Researcher: The target is the DUF7837 domain-containing protein from Haloferacales, possibly a single domain of it: MKLNDWMEGESHAPPSPLMTDSPPPLGHCPSCEREISAAWKLIEYDQADGDTGIFAECPSCEKVVKPE

The starting antibody Fv, with each chain numbered sequentially, is: VH: EVQLLESGGGLVQPGGSLRLSCAASGFTFSDYSMSWVRQAPGKGLEWVSSIGSLFGLTYYADSVKGRFTISRDNSKNTLYLQMNSLRAEDTAVYYCARHGQSEEGGRTGLDVWGQGTTVTVSS VL: QAVLTQPASLSASPGASASLTCTLRSGFSVGDYTVYWYQQKPGSPPQYLLRYFDDSHKQQGSGVPSRFSGSKDASANAGILLISGLQSEDEADYYCMIRNALNIVFGGGTKLTVL

Folding the sequences together gives this model.
């Protein structure tokens, strides 16, 4: 996967996933439809339209995805 | 044959530094995420640090943050661990380990391990 | 408090079954994590056995006998490694592990004695 074709602007490491306070879910895995909690966030990046994009890892299928 | 070979362990005084290396062969190194895991004498496994293949993100156990730095050189098929401000509790066998890939293309847990290199921190 | 808790030791007879538990701390749900299992014999590095998320997302490690299997006990918030038909060679330390992204946590390990 050529990730640099999708990323614009600065990328950020996520916070530690083992903390007790959970932010809202990121969305669903496009392959298995499982809800992906914020603990599975890999990176945030700035999109061309000014919105924030997210890559995460699906906990069941273990793929890097864009939550939907 | 997939192989990982650690080196750079030794005896060092508290406050000292060491750099561990892990030479990888038998697979496309740049496609795989990598970790360091240590085991103190007579104790269990303790994760130390990981580095990703896709984003190059680094992850550290709280016990080593600010003291250890993980890095990789994909052109040399080598993973590194720079260890500074060493303490007696860092005494352990240090394993290099590779994250596997699932049939679905995801990355998984640690499927290949090296033999380990011993770090002893003692006055 | 440890994130993953394993009993320190377990004994079972040859030919019997051993059920090794890996309990997640309150605040973590076993249903949200793939549980990975490793075997370690004295003087050797750990060896990957298997992983289990659910029946649709599981994997046996290469060369690992089918008498090793993974499951979960949701009411106990635990991953389970079942070893059936115990053999003397199964005497080893067993570790569980969970992760998200590349943050990894190991359990403290269980020493399995076959006697």
């Amino acid at each position: 996967m050529k990730l640099n074709d999708w990323m614009e602007g600065e990328s950020h490491a996520p916070p530690s996933p083992l903390m007790t306070d959970s932010p809202p879910p990121l969305g669903h895995c496009p392959s298995c439809e499982r809800e992906i909690s914020a603990a599975w966030k890999l990176i945030e990046y700035d999109q061309a339209d000014g919105d924030t994009g997210i890559f995460a890892e699906c906990p069941s299928c273990e793929k890097v995805v864009k939550p939907e | 044959e997939v192989q990982l070979l650690e080196s750079g362990g030794g005896l060092v005084q508290p406050g000292g530094s060491l750099r561990l290396s892990c030479a990888a062969s038998g697979f496309t190194f740049s496609d795989y995420s990598m970790s360091w895991v240590r085991q103190a004498p007579g104790k269990g496994l303790e994760w130390v640090s990981s580095i990703g293949s896709l984003f190059g993100l680094t992850y550290y156990a709280d016990s080593v943050k600010g003291r250890f730095t993980i890095s990789r050189d994909n052109s040399k098929n080598t993973l590194y661990l720079q260890m500074n401000s060493l303490r007696a509790e860092d005494t352990a066998v240090y394993y290099c380990a590779r994250h596997g890939q699932s049939e679905e293309g995801g990355r998984t847990g640690l499927d290949v391990w090296g033999q380990g290199t011993t770090v002893t921190v003692s006055s | 408090q440890a994130v993953l808790t394993q009993p320190a030791s377990l004994s079972a007879s040859p030919g019997a079954s051993a059920s090794l538990t890996c309990t997640l701390r309150s605040g973590f749900s076993v249903g949200d994590y793939t549980v990975y299992w490793y075997q370690q014999k004295p003087g050797s590095p750990p060896q990957y056995l298997l992983r289990y998320f659910d029946d649709s997302h599981k994997q046996q490690g290469s060369g690992v006998p089918s008498r090793f299997s993974g499951s979960k006990d949701a009411s106990a918030n635990a991953g389970i490694l079942l070893i059936s038909g115990l053999q003397s060679e199964d005497e080893a330390d067993y570790y569980c592990m969970i992760r998200n992204a590349l943050n990894i946590v190991f359990g403290g390990g269980t020493k399995l004695t076959v006697l």

Modeller: All structures and binding changes here are a computational model's predictions, not experimental observations.

Researcher: Is heavy-chain T58L predicted to make this binder stickier to the target?

Modeller: Yes, it is predicted to be stickier, and T58L enters the working design. Neither threonine nor leucine at this CDR-H2 position keeps a steady contact with the target. The binding pose shifts, but the contacts do not explain the gain.

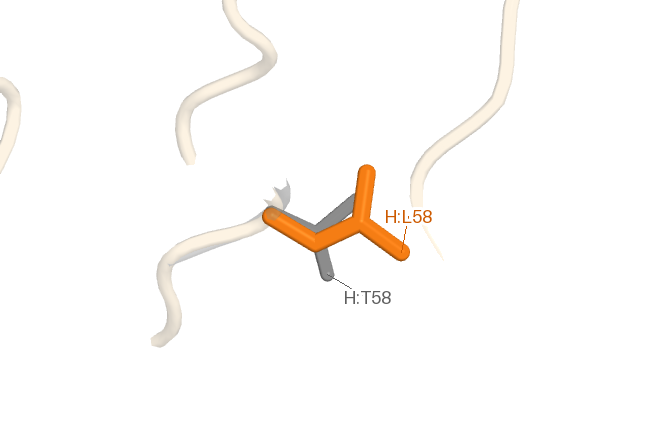
Heavy-chain T58L, with the old binder laid onto the new pose, shows the old side chain in gray and the new in orange, while target residues, blue in close-ups, are too distant to appear. These views use one predicted model apiece and draw its polar contacts as dashes; some don't hold up in repeat predictions, and the text doesn't count them.

Researcher: So if I introduce heavy-chain R107I, does predicted binding go down?

Modeller: No, it is expected to hold steady, and the working design keeps arginine. In CDR-H3, that arginine makes a salt bridge with target E57 and a backbone-to-backbone hydrogen bond with target E62, whereas isoleucine only grazes E57. Some light-chain contacts also go, but heavy-chain S102 and G106 gain hydrogen bonds to the E62 backbone, which may compensate.

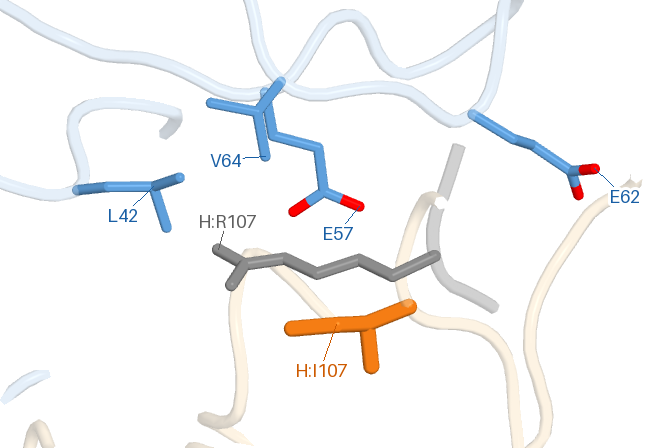
Heavy-chain R107I is shown with target L42, E57, E62 and V64.

Researcher: What is the expected outcome of heavy-chain T108N relative to the working design?

Modeller: Binding is likely comparable, so threonine stays. This CDR-H3 residue rests against target E62, which the more polar asparagine hardly reaches. The pose moves and heavy-chain R107 loses its salt bridge with target E57, apparently at little cost.

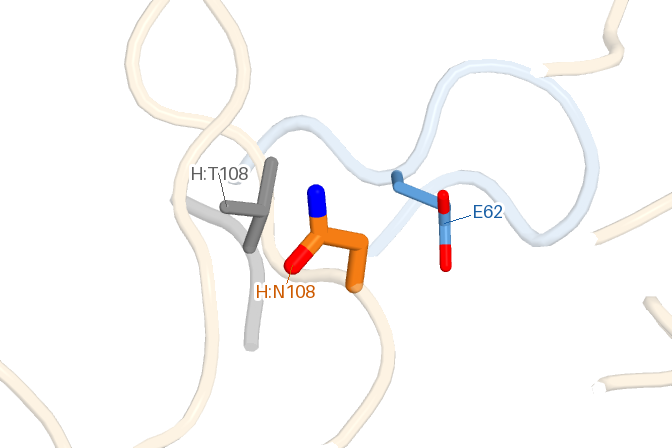
Heavy-chain T108N is shown beside target E62.

Researcher: Does the heavy-chain Y59F variant lose predicted affinity for the target?

Modeller: Yes, computed affinity is lost, and the mutation is dropped. The CDR-H2 tyrosine just brushes target L42, while phenylalanine has no lasting contact and the pose changes. The side chains differ only by a hydroxyl, so that group may help position the loop, though no hydrogen bond to the target accounts for it.

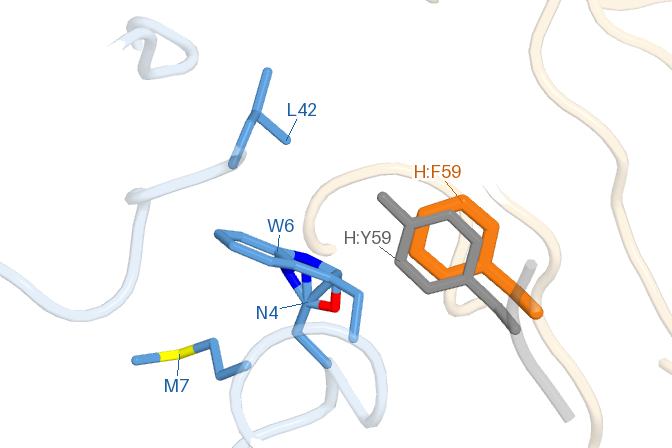
Heavy-chain Y59F is shown with target N4, W6, M7 and L42.

Researcher: Does the heavy-chain R107Y variant enhance modelled binding?

Modeller: Yes, it enhances predicted binding, and R107Y joins T58L in the working design. Tyrosine gives up arginine's salt bridge with target E57 and backbone hydrogen bond with target E62, lying lightly against target L42, E57, E62 and V64. Heavy-chain E104 stops packing against target K63, but heavy-chain L57 settles onto target I43, and heavy-chain S102 packs against E62 and hydrogen-bonds to its backbone. Since isoleucine brings no gain here, the benefit may come from how the aromatic ring arranges its neighbours, beyond simply removing a charge.

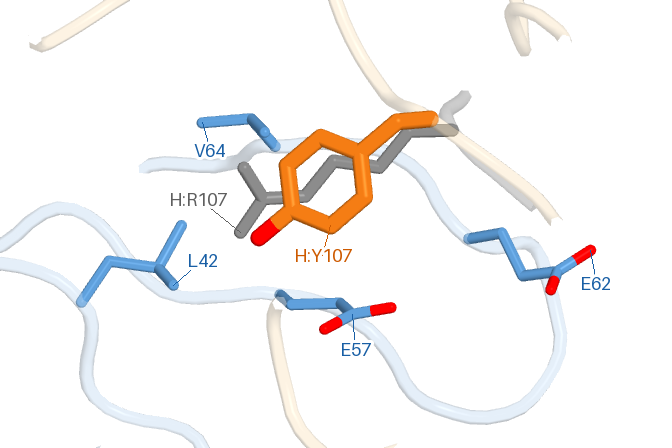
Heavy-chain R107Y is shown with target L42, E57, E62 and V64.

Researcher: Is light-chain F53I expected to make the binder stickier?

Modeller: No, it is predicted to be far less sticky, so phenylalanine stays. Its ring, in CDR-L2, lies against target R34, P59 and S60. Isoleucine meets target S60 and E62 instead, in a shifted pose that also costs heavy-chain contacts with target I43, K63 and V64. A flat ring probably covers the arginine and proline better than a branched side chain can.

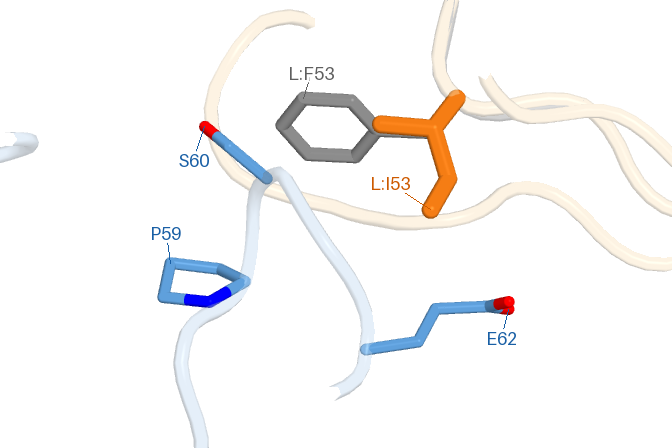
Light-chain F53I is shown with target P59, S60 and E62, the old binder laid onto the new pose.

Researcher: If I introduce heavy-chain T108D, does computed binding go down?

Modeller: Yes, it is predicted to drop sharply, and threonine is kept. Where threonine packs against target E62, aspartate puts a negative charge beside another. The salt bridge from heavy-chain E103 to target K63 is among the losses, although heavy-chain E104 gains one. Because the similarly sized but neutral asparagine is tolerated in an earlier round, repulsion is the likely cause.

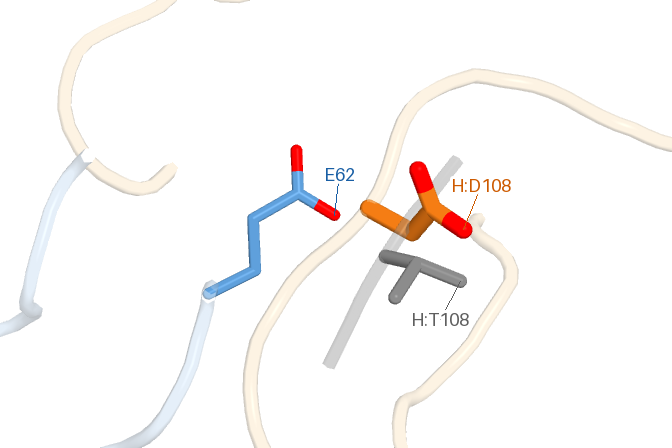
Heavy-chain T108D is shown beside target E62.

Researcher: Give me the expected outcome of heavy-chain Y59V against the working design.

Modeller: Binding is likely to be greatly impaired, so tyrosine remains. Valine loses the faint contact with target L42, and heavy-chain L57, S102 and E103 lose contacts with target I43, E62 and K63, respectively. Taken with the phenylalanine result, this suggests that the whole tyrosine supports the interface indirectly.

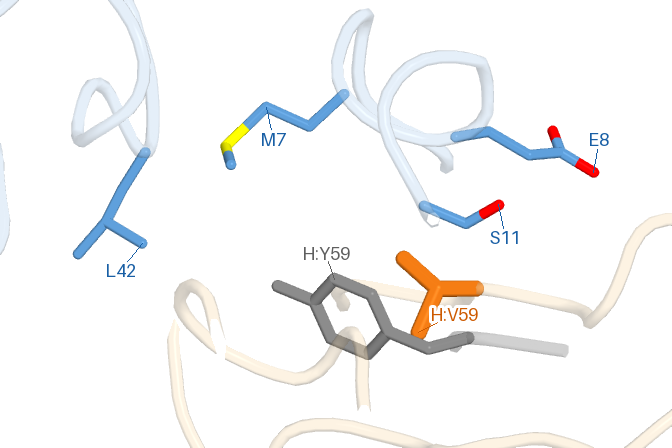
Heavy-chain Y59V is shown with target M7, E8, S11 and L42.

Researcher: Does the heavy-chain G106E variant lose modelled affinity?

Modeller: Yes, predicted affinity falls, and glycine stays. This CDR-H3 glycine skims target E62, K63 and V64, and glutamate skims only E62 and K63, forming no salt bridge. The pose shifts, adding some hydrophobic packing elsewhere but separating heavy-chain S102 from E62. The loop may need glycine's flexibility, or may tolerate an acid near E62 poorly.

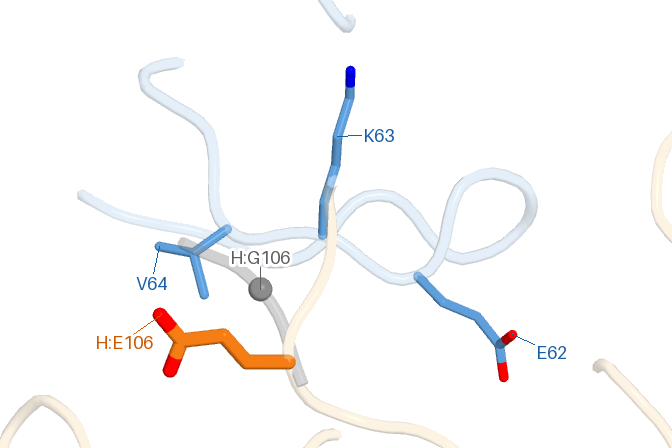
Heavy-chain G106E is shown with target E62, K63 and V64.

Researcher: Does the heavy-chain E104D variant enhance predicted binding?

Modeller: No, computed binding is essentially unaltered, and the mutation is not adopted. Both acids at this CDR-H3 position make only glancing contact with target K63 and V64, so shortening the side chain while keeping its charge probably disturbs little.

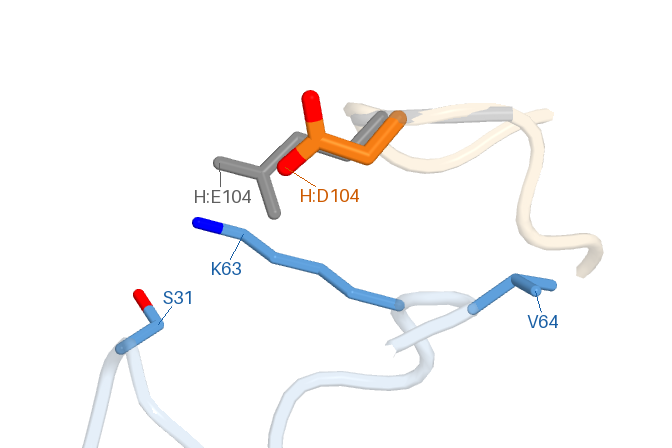
Heavy-chain E104D is shown with target S31, K63 and V64.

Researcher: Is heavy-chain E104W predicted to make the binder stickier?

Modeller: No, it is expected to be much less sticky, so glutamate stays. Tryptophan turns the marginal contact with target K63 into real packing, while heavy-chain S102 stops packing against target E62. That exchange hardly explains so large a loss. With either acid tolerated, this position may prefer a negative charge near the lysine, or simply less bulk.

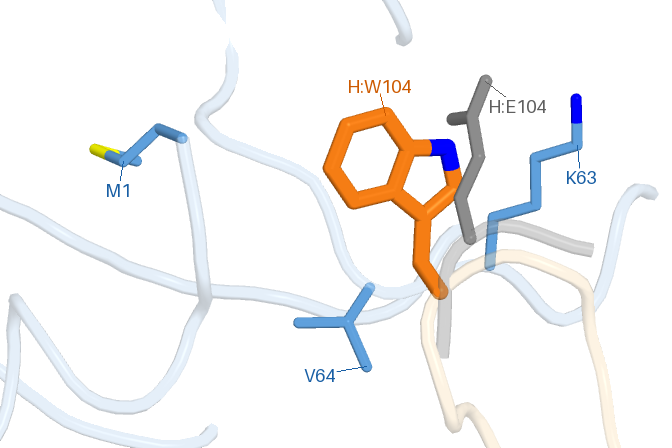
Heavy-chain E104W is shown with target M1, K63 and V64, the old binder laid onto the new pose.

Researcher: So if I introduce light-chain T34G, does predicted binding go down?

Modeller: No, it is predicted to go up, and T34G is carried into the working design. The CDR-L1 threonine hydrogen-bonds to the backbone of target P59 and presses against target E62, whereas glycine scarcely meets P59. In exchange, light-chain framework residue R51 gains hydrogen bonds to the backbone of target P59 and S60, and heavy-chain T108 switches from packing against E62 to hydrogen-bonding with it. Removing the side chain may give these polar groups room to align.

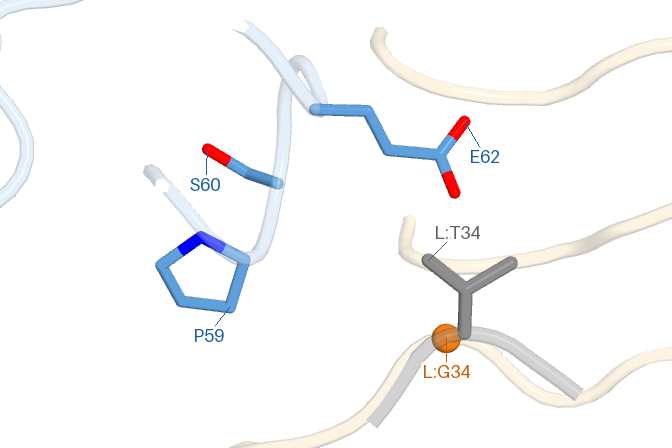
Light-chain T34G is shown with target P59, S60 and E62.

Researcher: What is the expected outcome of light-chain F53K relative to that design?

Modeller: Binding is likely to be severely impaired, and phenylalanine is retained. Lysine hydrogen-bonds to the backbone of target P59 and S60 and lies against target S60 and E62, but loses the ring's packing with target R34 and P59. The pose shifts, and heavy-chain L54 and F55 come off target V64. As with isoleucine, the new contacts seem a poor substitute for an aromatic face.

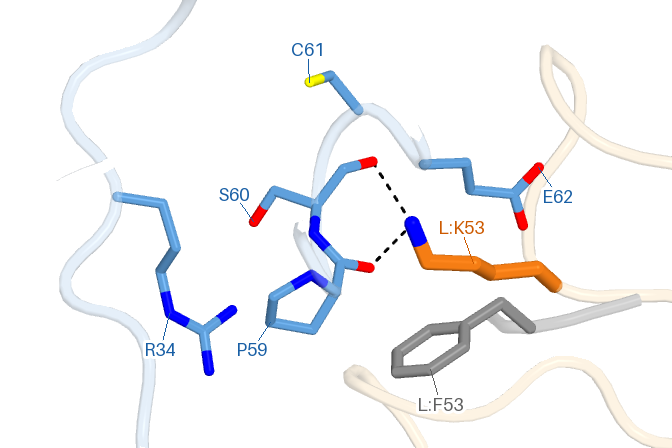
Light-chain F53K is shown with target R34, P59, S60, C61 and E62.

Researcher: Does the light-chain L102S variant lose computed affinity?

Modeller: No, predicted affinity is preserved, and the working design is unchanged. Neither residue at this CDR-L3 position engages the target consistently. As the pose shifts, light-chain A101 takes over from light-chain N100 in hydrogen-bonding to the backbone of target A39, and packing is gained at target L42 but lost at target W40 and V64. These changes may cancel out.

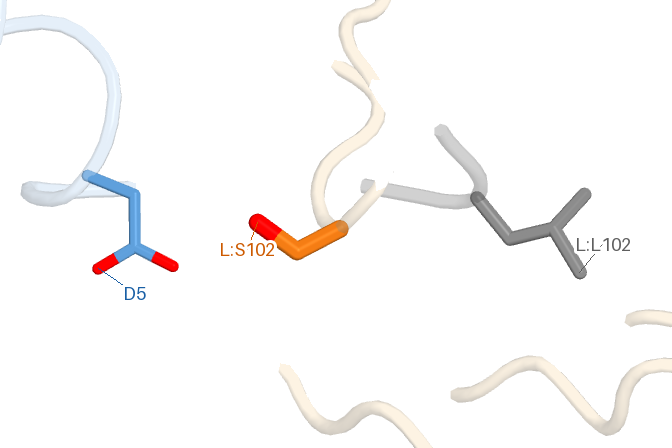
Light-chain L102S is shown with target D5, the old binder laid onto the new pose.

Researcher: Does the light-chain Y33L variant enhance modelled binding?

Modeller: No, predicted binding is about the same, so tyrosine stays. In CDR-L1 it sits against target P15 and W40, while leucine, in an altered pose, sits against target W6 and W40. An aliphatic side chain appears sufficient to cover W40.

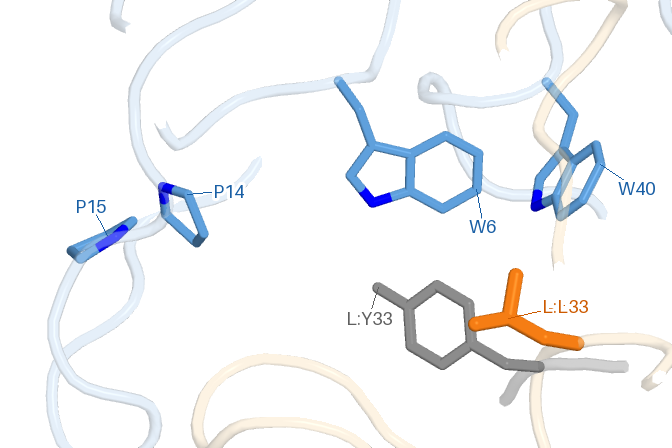
Light-chain Y33L is shown with target W6, P14, P15 and W40.

Researcher: Is light-chain G27F expected to make the binder stickier?

Modeller: No, it is modelled as about equally sticky, and glycine is kept. This CDR-L1 glycine grazes target P15 and P17, whereas phenylalanine packs against target M1 and P15 as the pose moves. That end of the target may be too flexible for the extra packing to pay off.

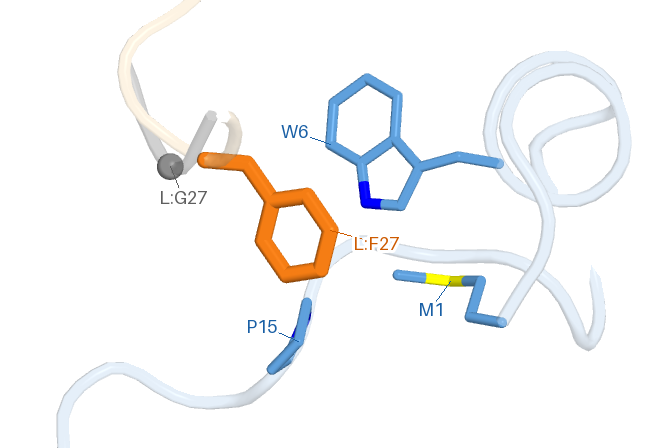
Light-chain G27F is shown with target M1, W6 and P15, the old binder laid onto the new pose.

Researcher: If I introduce light-chain R99V, does predicted binding go down?

Modeller: Yes, it is predicted to fall steeply, so arginine stays. From CDR-L3 it forms salt bridges with target E57 and E62, which a short, uncharged valine cannot make. Their loss is a plausible cause, but the variant's pose is too uncertain to describe its contacts.

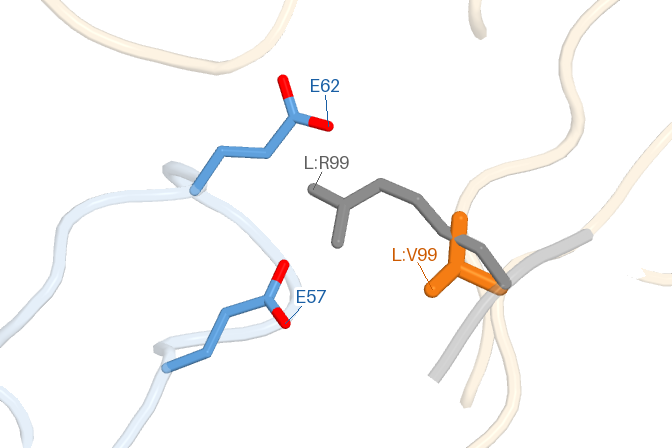
Light-chain R99V is shown with target E57 and E62, the variant laid onto the earlier design's pose.

Researcher: Give me the expected outcome of light-chain Y33F against the working design.

Modeller: Binding is likely comparable, and the mutation is not carried forward. Phenylalanine keeps tyrosine's packing with target W40 but not with target P15. Together with leucine, it suggests that hydrophobic contact matters more here than the hydroxyl or the ring.

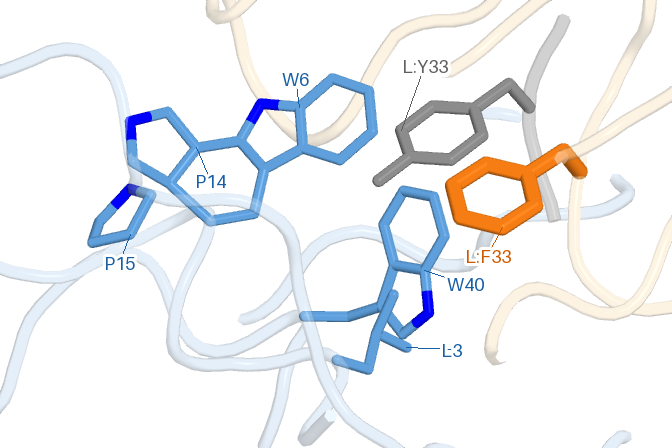
Light-chain Y33F is shown with target L3, W6, P14, P15 and W40.

Researcher: Which design comes out best overall?

Modeller: The one carrying heavy-chain T58L and R107Y with light-chain T34G. It is predicted to bind far better than the start, with moderate confidence in the modelled interface. Its sequence is: VH: EVQLLESGGGLVQPGGSLRLSCAASGFTFSDYSMSWVRQAPGKGLEWVSSIGSLFGLLYYADSVKGRFTISRDNSKNTLYLQMNSLRAEDTAVYYCARHGQSEEGGYTGLDVWGQGTTVTVSS VL: QAVLTQPASLSASPGASASLTCTLRSGFSVGDYGVYWYQQKPGSPPQYLLRYFDDSHKQQGSGVPSRFSGSKDASANAGILLISGLQSEDEADYYCMIRNALNIVFGGGTKLTVL

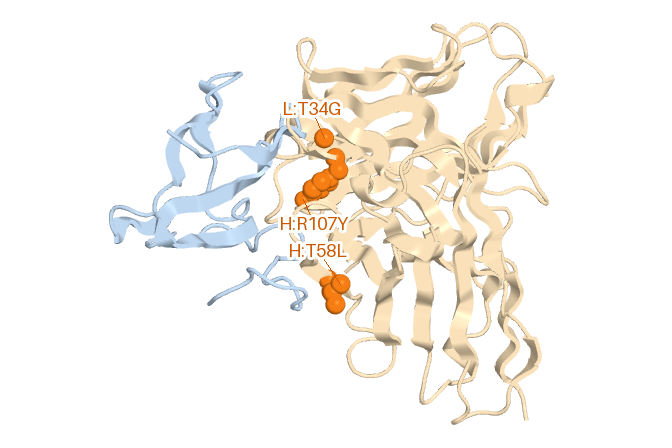
The whole final complex shows the target in pale blue and the binder in pale orange, with side chains that differ from the start as orange spheres.

Researcher: What does this target want from a binder?

Modeller: The predictions favor positive charges and hydrogen-bond donors around target E57 and E62. Light-chain R99 pairs with both, while light-chain R51 and Y36 and heavy-chain S102 and T108 engage E62. They also favor an aromatic ring at light-chain 53 against target R34, P59 and S60. Hydrophobic heavy-chain L54, F55 and L57 cover the patch around target L42, I43 and V64, though none is varied here, and tyrosine, phenylalanine or leucine at light-chain 33 serves for target W40.

Residues with little direct contact matter too. The predictions prefer leucine at heavy-chain 58, tyrosine at heavy-chain 59 and 107, and glycine at light-chain 34. They argue against acids at heavy-chain 106 and 108, tryptophan at heavy-chain 104, and giving up the ring of light-chain F53 or the charge of light-chain R99.